Q: The target is a DUF4433 domain-containing protein from Bacillaceae.

Target sequence: MIFRHFTPIENLPSILSDGYLKARENPDVSDNGCVSLEEYKGNEFILKCFTIQEVYNKNNLIPLFFDGDKMEQDGLQFKNTNYSKAENLIYVNDGTITQEEYEQIGNYYFHVGNLSLDYLTEETKERIGY

Starting minibinder: SPAMSAEELEEVASPNTDPLKYAGVPDDEVRAGLRRLYAADQELYIEVYLGLLRNHHRAKKAADAGDEEAARKLRVYERYIALAGEVMRAN

A: All the structures and binding effects discussed here are predictions, with no measurements behind them.

Q: What happens with methionine in place of Ile46 and leucine in place of Arg54, both in the binder's third helix?

A: The result is a predicted loss, so the starting design remains the parent. Ile46 lies against the target's Ile9, while Arg54 rests on the target's Arg127 and hydrogen-bonds to its backbone. In the variant the binder sits differently, with Met46 only grazing Pro13 and Leu54 meeting Ile9 instead. Leucine's side chain cannot make that hydrogen bond, which may help explain the shift.

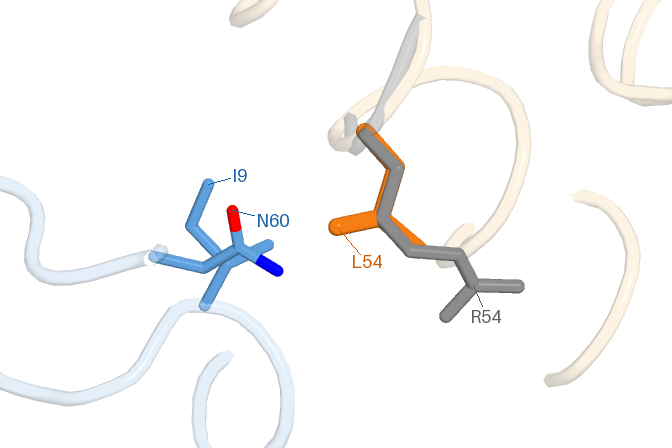
Leucine in place of Arg54 near the target's Ile9 and Asn60, with the old binder laid onto the new pose, the old side chain gray, the new one orange and target residues blue. Dashes in these pictures mark polar contacts in a single prediction; a bond that most other predictions lack is treated as absent in the text.

Q: And isoleucine in place of Gln42, with lysine in place of His56, in the same helix?

A: This pair brings a predicted gain and becomes the parent. Gln42 hydrogen-bonds to the target's Asn59, whereas Ile42 just brushes Asn59 and Asn60. Neither histidine nor lysine at 56 keeps steady contact with the target. The hydrogen bond appears dispensable, but the contacts do not explain the improvement.

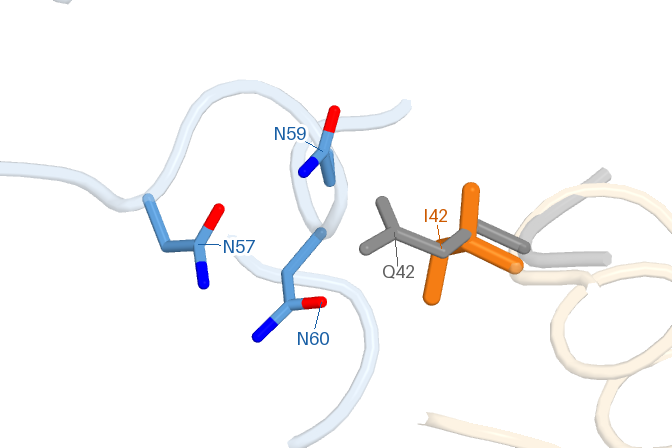
Isoleucine in place of Gln42, with the target's Asn57, Asn59 and Asn60.

Q: What about tryptophan in place of Tyr49 and isoleucine in place of Arg54?

A: They give a large predicted loss, with no reliable placement on the target. In the parent, Tyr49 on the third helix covers the target's Ile9 and Pro13, and Arg54 bonds to the backbone of Arg127. Tryptophan may be too bulky for its spot, and isoleucine gives up the hydrogen bond; either could be responsible.

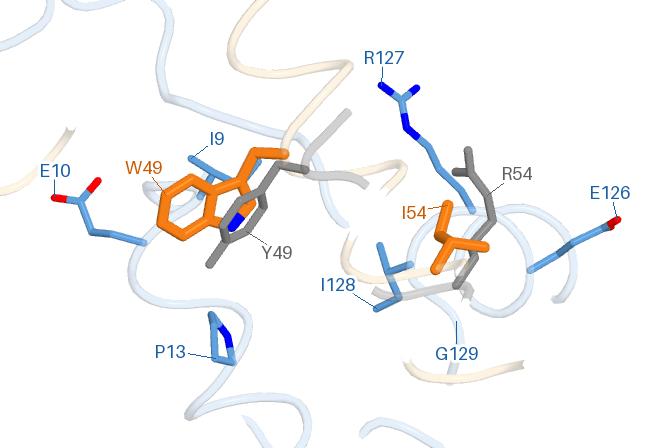
Isoleucine in place of Arg54 and tryptophan in place of Tyr49, with target residues including Ile9, Pro13 and Arg127.

Q: How does the third helix take valine in place of Ile42, glutamate in place of Leu53 and lysine in place of His57?

A: A predicted gain makes this variant the parent. Val42 sits more firmly against the target's Asn59 and Asn60. Glu53 keeps leucine's contact with Leu16 but lets go of Leu12. Lys57, like the histidine, lies along Gly129 and Tyr130, though its backbone hydrogen-bond partner switches from Gly129 to Tyr130.

Elsewhere, the binder's Ile46 reaches Asn60 and Ile62 and its Tyr49 reaches Leu12, while its Tyr38 loses hydrogen bonds to Asn57 and Asn60 and its Leu50 leaves Ile9. With so much rearranged, no single mutation can take the credit.

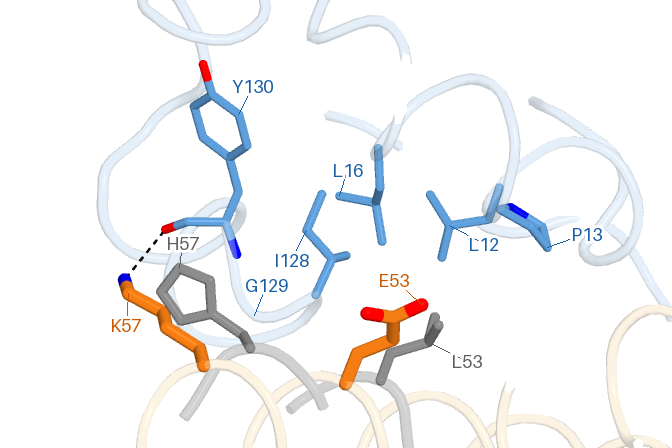
Glutamate in place of Leu53 and lysine in place of His57, with target residues including Leu12, Leu16, Gly129 and Tyr130.

Q: Suppose it has tyrosine in place of Val42, threonine in place of Glu53 and glutamine in place of Arg54?

A: The predicted loss is large, and no dependable complex emerges. A big ring replaces the small valine beside the target's Asn59 and Asn60, possibly crowding them. Threonine and glutamine are shorter than the residues they replace, and may fall short of the target's Leu16 and Arg127, respectively.

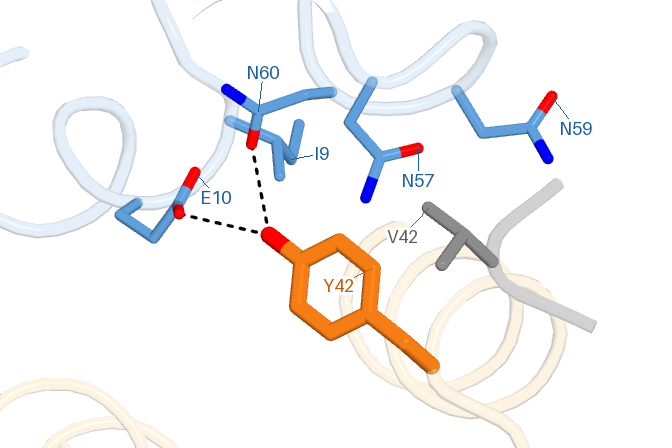
Tyrosine in place of Val42, with target residues including Asn57, Asn59 and Asn60.

Q: What comes of arginine in place of Tyr38, glutamine in place of Glu53 and leucine in place of Arg89?

A: A large predicted loss. On the second helix, Arg38 trades tyrosine's light touch on the target's Asn60 for a salt bridge with Glu10. Gln53 still meets Leu16, and Leu89, on the fourth helix, grazes Glu10 where arginine has no steady contact. The binder's Val42 slips off Asn60. Leaving Asn60 may matter, and the new salt bridge does not rescue the variant.

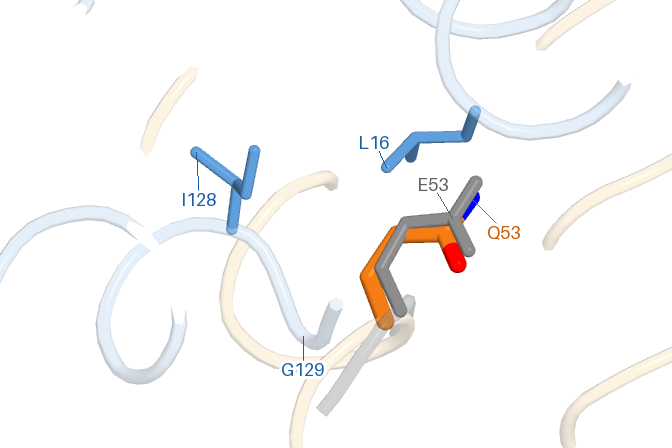
Glutamine in place of Glu53, with the target's Leu16, Ile128 and Gly129.

Q: And isoleucine in place of Val42, with tyrosine in place of Leu50?

A: Here there is a predicted gain, and both mutations carry forward. Leu50, in the middle of the third helix, touches the target's Arg127 and Ile128; tyrosine keeps these and extends to Leu12 and Ile62. Ile42 holds Asn59, but both it and the binder's Ile46 lose Asn60, and the binder's Glu47 loses its salt bridge with Arg127. Broader coverage of nonpolar side chains by the ring plausibly outweighs those losses.

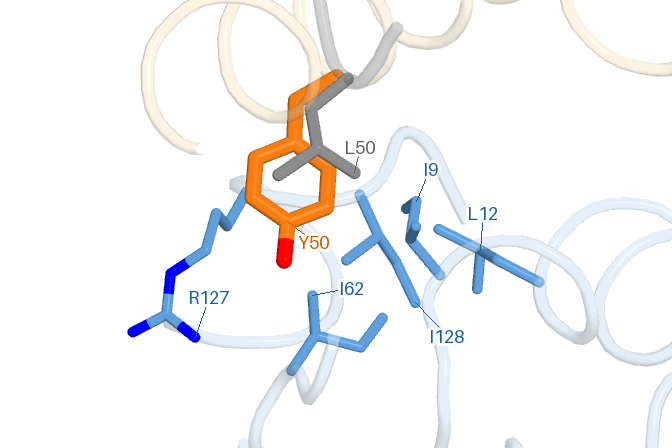
Tyrosine in place of Leu50, with the target's Ile9, Leu12, Ile62, Arg127 and Ile128.

Q: What do leucine in place of Ile46 and proline in place of Lys57 do?

A: They cause a large predicted loss and leave the binding position uncertain. Ile46 normally nestles against the target's Ile9 and Ile62, and leucine branches differently. Proline tends to disrupt helices and cannot reproduce lysine's reach along Gly129 and Tyr130 or its hydrogen bond, making it a plausible culprit too.

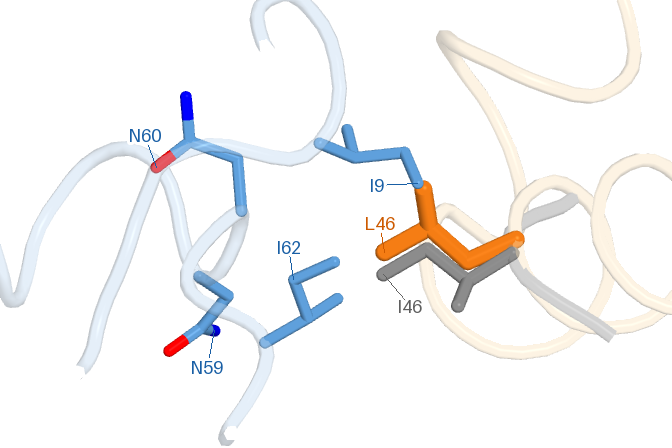
Leucine in place of Ile46, laid onto the parent's pose, with the target's Ile9, Asn59, Asn60 and Ile62.

Q: How about glycine in place of Thr17, glutamate in place of Ala40 and phenylalanine in place of Tyr49?

A: Together they produce a large predicted loss, which the contacts leave unexplained. Phe49 touches the target's Leu12 and Pro13 just as tyrosine does. Position 17, in a binder loop, and position 40, in the second helix, have no steady target contact before or after. An effect on the binder's own fold is possible.

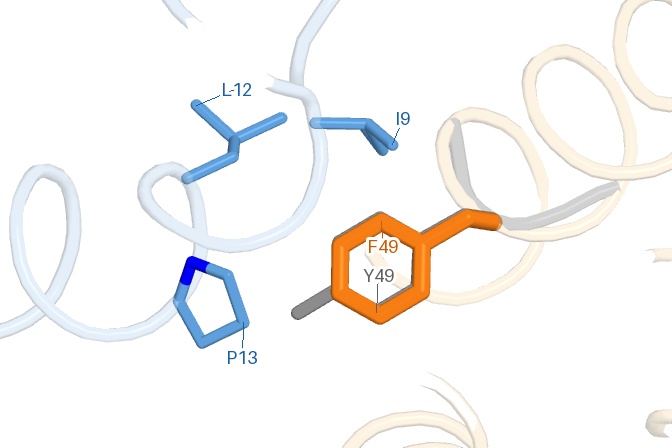
Phenylalanine in place of Tyr49, with the target's Ile9, Leu12 and Pro13.

Q: And valine in place of Tyr49, with valine in place of Lys57?

A: Again the predicted loss is large, with no trustworthy binding arrangement. Valine is short and a poor helix former. It probably cannot replace the ring over the target's Leu12 and Pro13, and it cannot supply lysine's side-chain hydrogen bond to the backbone of Tyr130.

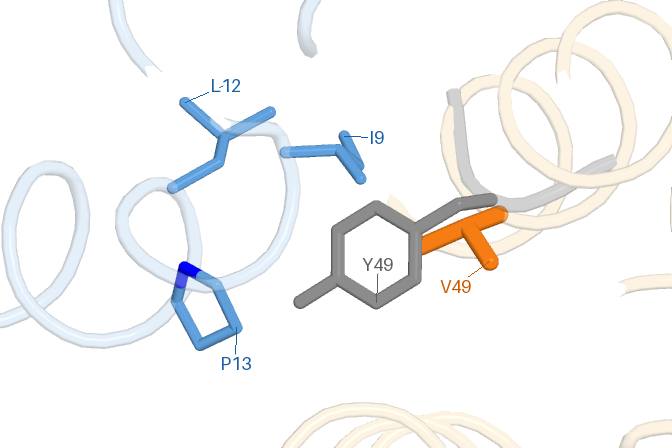
Valine in place of Tyr49, laid onto the parent's pose, with the target's Ile9, Leu12 and Pro13.

Q: What follows from phenylalanine in place of Tyr50 and lysine in place of Glu53?

A: A large predicted loss follows, and the binder finds no convincing seat. Position 50 loses only its hydroxyl, from a ring that spans the target's Leu12, Ile62, Arg127 and Ile128. Position 53 reverses its charge beside Leu16. Their effects cannot be separated here.

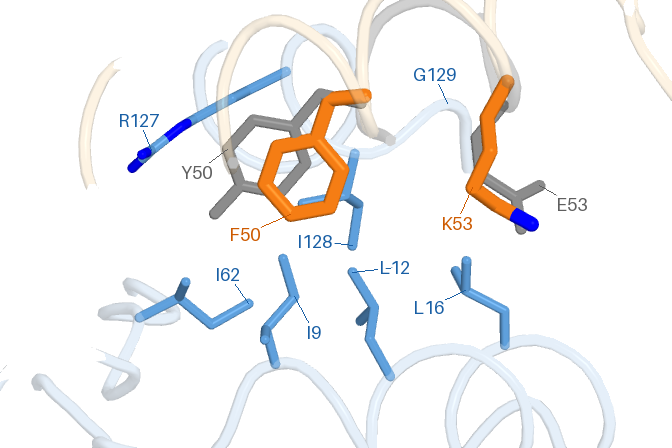
Phenylalanine in place of Tyr50 and lysine in place of Glu53, with target residues including Leu12, Leu16, Ile62 and Arg127.

Q: What if phenylalanine in place of Tyr50 comes with leucine in place of Ile46?

A: That also gives a large predicted loss. Phe50 keeps tyrosine's partners, but Leu46 retains only the target's Ile9 and loses Ile62. The binder's Tyr38 and Ile42 pick up Ile9 and its Tyr49 picks up Leu16, while its Arg54 and Lys57 no longer lie against Arg127 and Gly129, respectively. This suggests a looser hold near the target's C-terminus, though either mutation could be the cause.

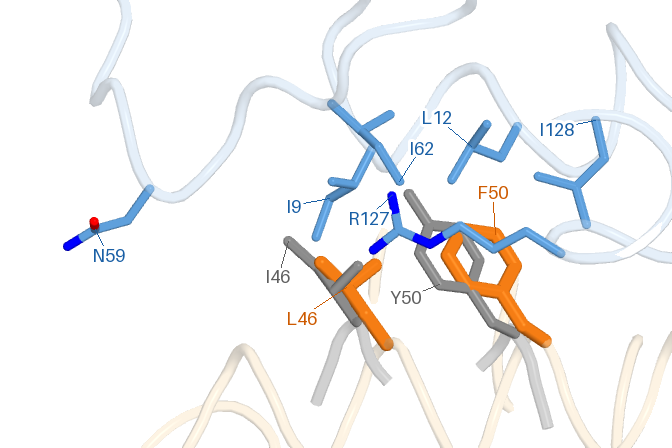
Phenylalanine in place of Tyr50 and leucine in place of Ile46, with target residues including Ile9, Leu12, Ile62 and Arg127.

Q: How do methionine in place of Tyr49 and threonine in place of Glu53 fare?

A: They incur a large predicted loss, without a well-defined complex. The parent's residues, a helical turn apart, cover the target's Leu12, Pro13 and Leu16. Flexible methionine lacks the ring's flat face, and threonine is short, so this patch may be poorly covered.

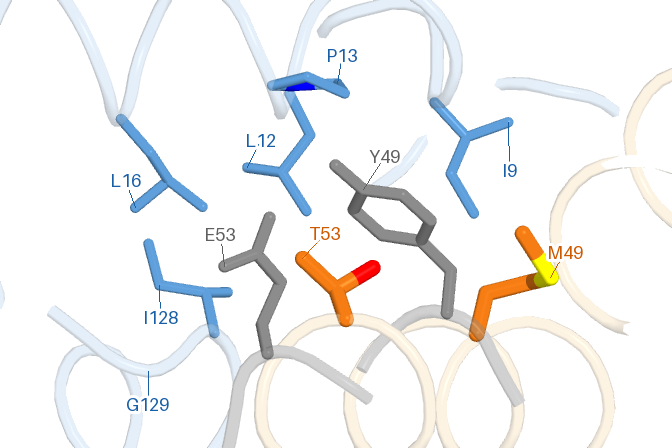
Methionine in place of Tyr49 and threonine in place of Glu53, with target residues including Leu12, Pro13 and Leu16.

Q: And valine in place of Ile46, with phenylalanine in place of Tyr49?

A: The outcome is a large predicted loss, with the binder's placement unresolved. Phenylalanine preserves the ring that faces the target's Leu12 and Pro13. Valine is a carbon smaller than isoleucine and could leave a gap beside Ile9 and Ile62, though that is only an inference.

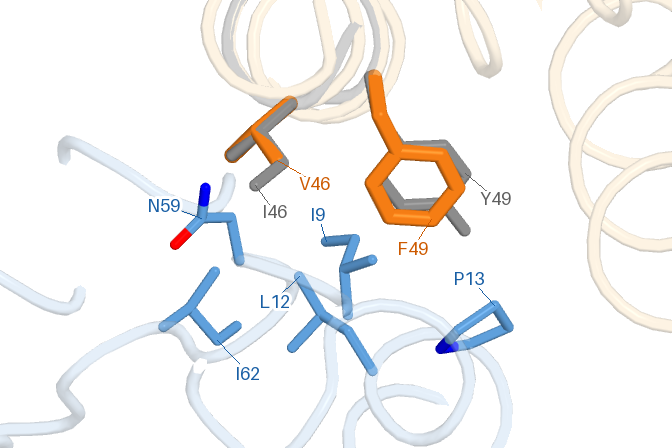
Phenylalanine in place of Tyr49 and valine in place of Ile46, laid onto the parent's pose, with target residues including Ile9, Leu12, Pro13 and Ile62.

Q: What about aspartate in place of Tyr49 and proline in place of Met88?

A: This variant suffers a large predicted loss and yields no credible docking. Aspartate would put a charge against the target's nonpolar Leu12 and Pro13. Proline removes the methionine that lies across Ile9, Glu10 and Pro13, and may distort the binder's fourth helix.

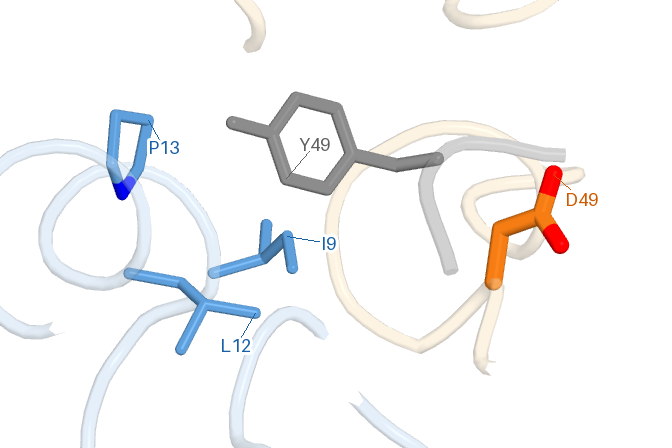
Aspartate in place of Tyr49, laid onto the parent's pose, with the target's Ile9, Leu12 and Pro13.

Q: And phenylalanine in place of Tyr49, with leucine in place of Glu53?

A: The pair earns a predicted gain and becomes the parent. Leu53, the starting residue, touches the target's Leu12 as well as Leu16, while Phe49 keeps Pro13 and moves from Leu12 to Ile9. The binder's Tyr38 regains its hydrogen bonds to Asn57 and Asn60, its Tyr50 reaches Ile9, and its Met88 leaves Pro13.

Leucine seems a better match than glutamate for this greasy patch. Phe49 also appears in two losing variants that keep Glu53, so its value may depend on the accompanying mutations.

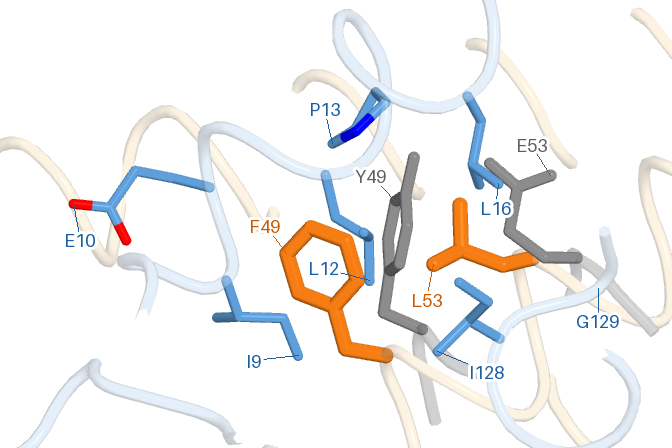
Leucine in place of Glu53 and phenylalanine in place of Tyr49, with target residues including Ile9, Leu12, Pro13 and Leu16.

Q: How does the fourth helix respond to lysine in place of Ile81 and glutamine in place of Met88?

A: With a large predicted loss and no reliable bound structure. In the parent, Ile81 touches the target's Pro13, and Met88 rests on Ile9, Glu10 and Asn60, with a backbone hydrogen bond to Asn60. Both replacements are polar, and probably suit the nonpolar Ile9 and Pro13 poorly.

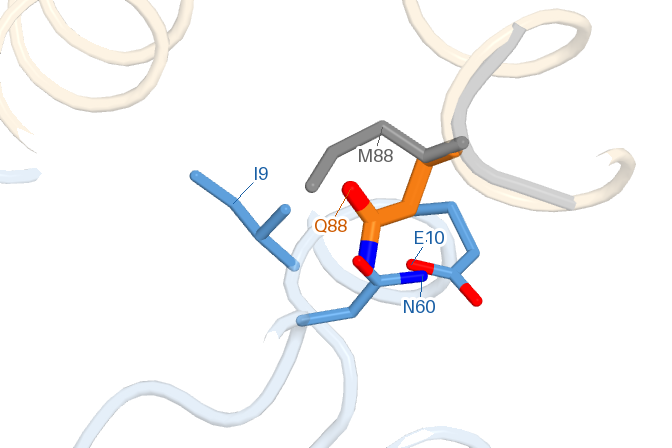
Glutamine in place of Met88, laid onto the parent's pose, with the target's Ile9, Glu10 and Asn60.

Q: What happens with threonine in place of Ile46 and lysine in place of Arg54?

A: There is a predicted loss, so the parent stays. Thr46 keeps the target's Ile9 but loses Ile62. Lys54 still lies against Arg127 but lacks the hydrogen bond to its backbone. Keeping the branching at one position and the charge at the other appears insufficient, perhaps because both replacements have less reach.

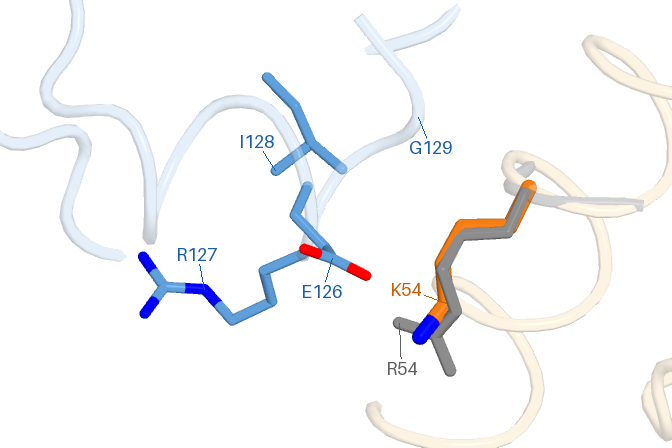
Lysine in place of Arg54, with the target's Glu126, Arg127, Ile128 and Gly129.

Q: Which design comes out best overall?

A: The variant that pairs Phe49 with the restored Leu53 does, with a large predicted gain over the start and a confidently modelled interface. It differs from the starting binder by Ile42, Phe49, Tyr50, Lys56 and Lys57.

Final sequence: SPAMSAEELEEVASPNTDPLKYAGVPDDEVRAGLRRLYAADIELYIEVFYGLLRNKKRAKKAADAGDEEAARKLRVYERYIALAGEVMRAN

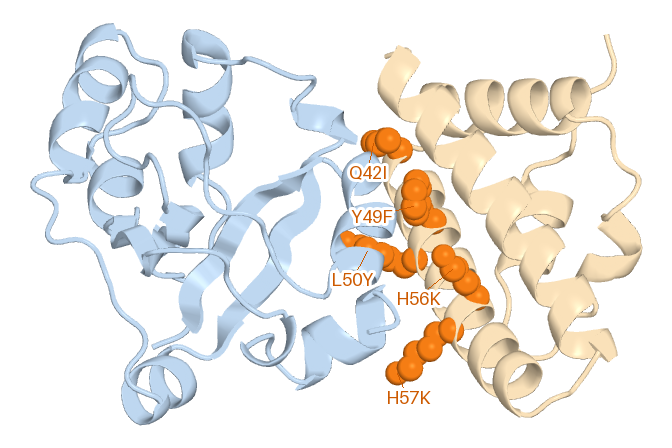
The final complex, with the target pale blue, the binder pale orange and the side chains that differ from the start shown as orange spheres.

Q: What does this target want from a binder?

A: The predictions favor a helix that covers the target's nonpolar patch of Ile9, Leu12, Pro13, Leu16, Ile62 and Ile128. On the binder, that means isoleucine at 46, an aromatic ring at 49 (phenylalanine when paired with leucine at 53) and tyrosine at 50. From the fourth helix, nonpolar Ile81 and Met88 add cover over Pro13 and Ile9.

Around that core, they favor hydrogen bonds: the binder's Arg54 and Lys57 to the target's backbone at Arg127 and Tyr130, and its Tyr38 to Asn57 and Asn60. Isoleucine or valine is accommodated at 42.

They disfavor variants that replace Ile46 or Arg54, even conservatively, remove the hydroxyl of Tyr50, give 49 tryptophan or a nonaromatic residue, make 81 and 88 polar, or put proline in the contacting helices. Every variant combines mutations, so these preferences are inferred from combinations.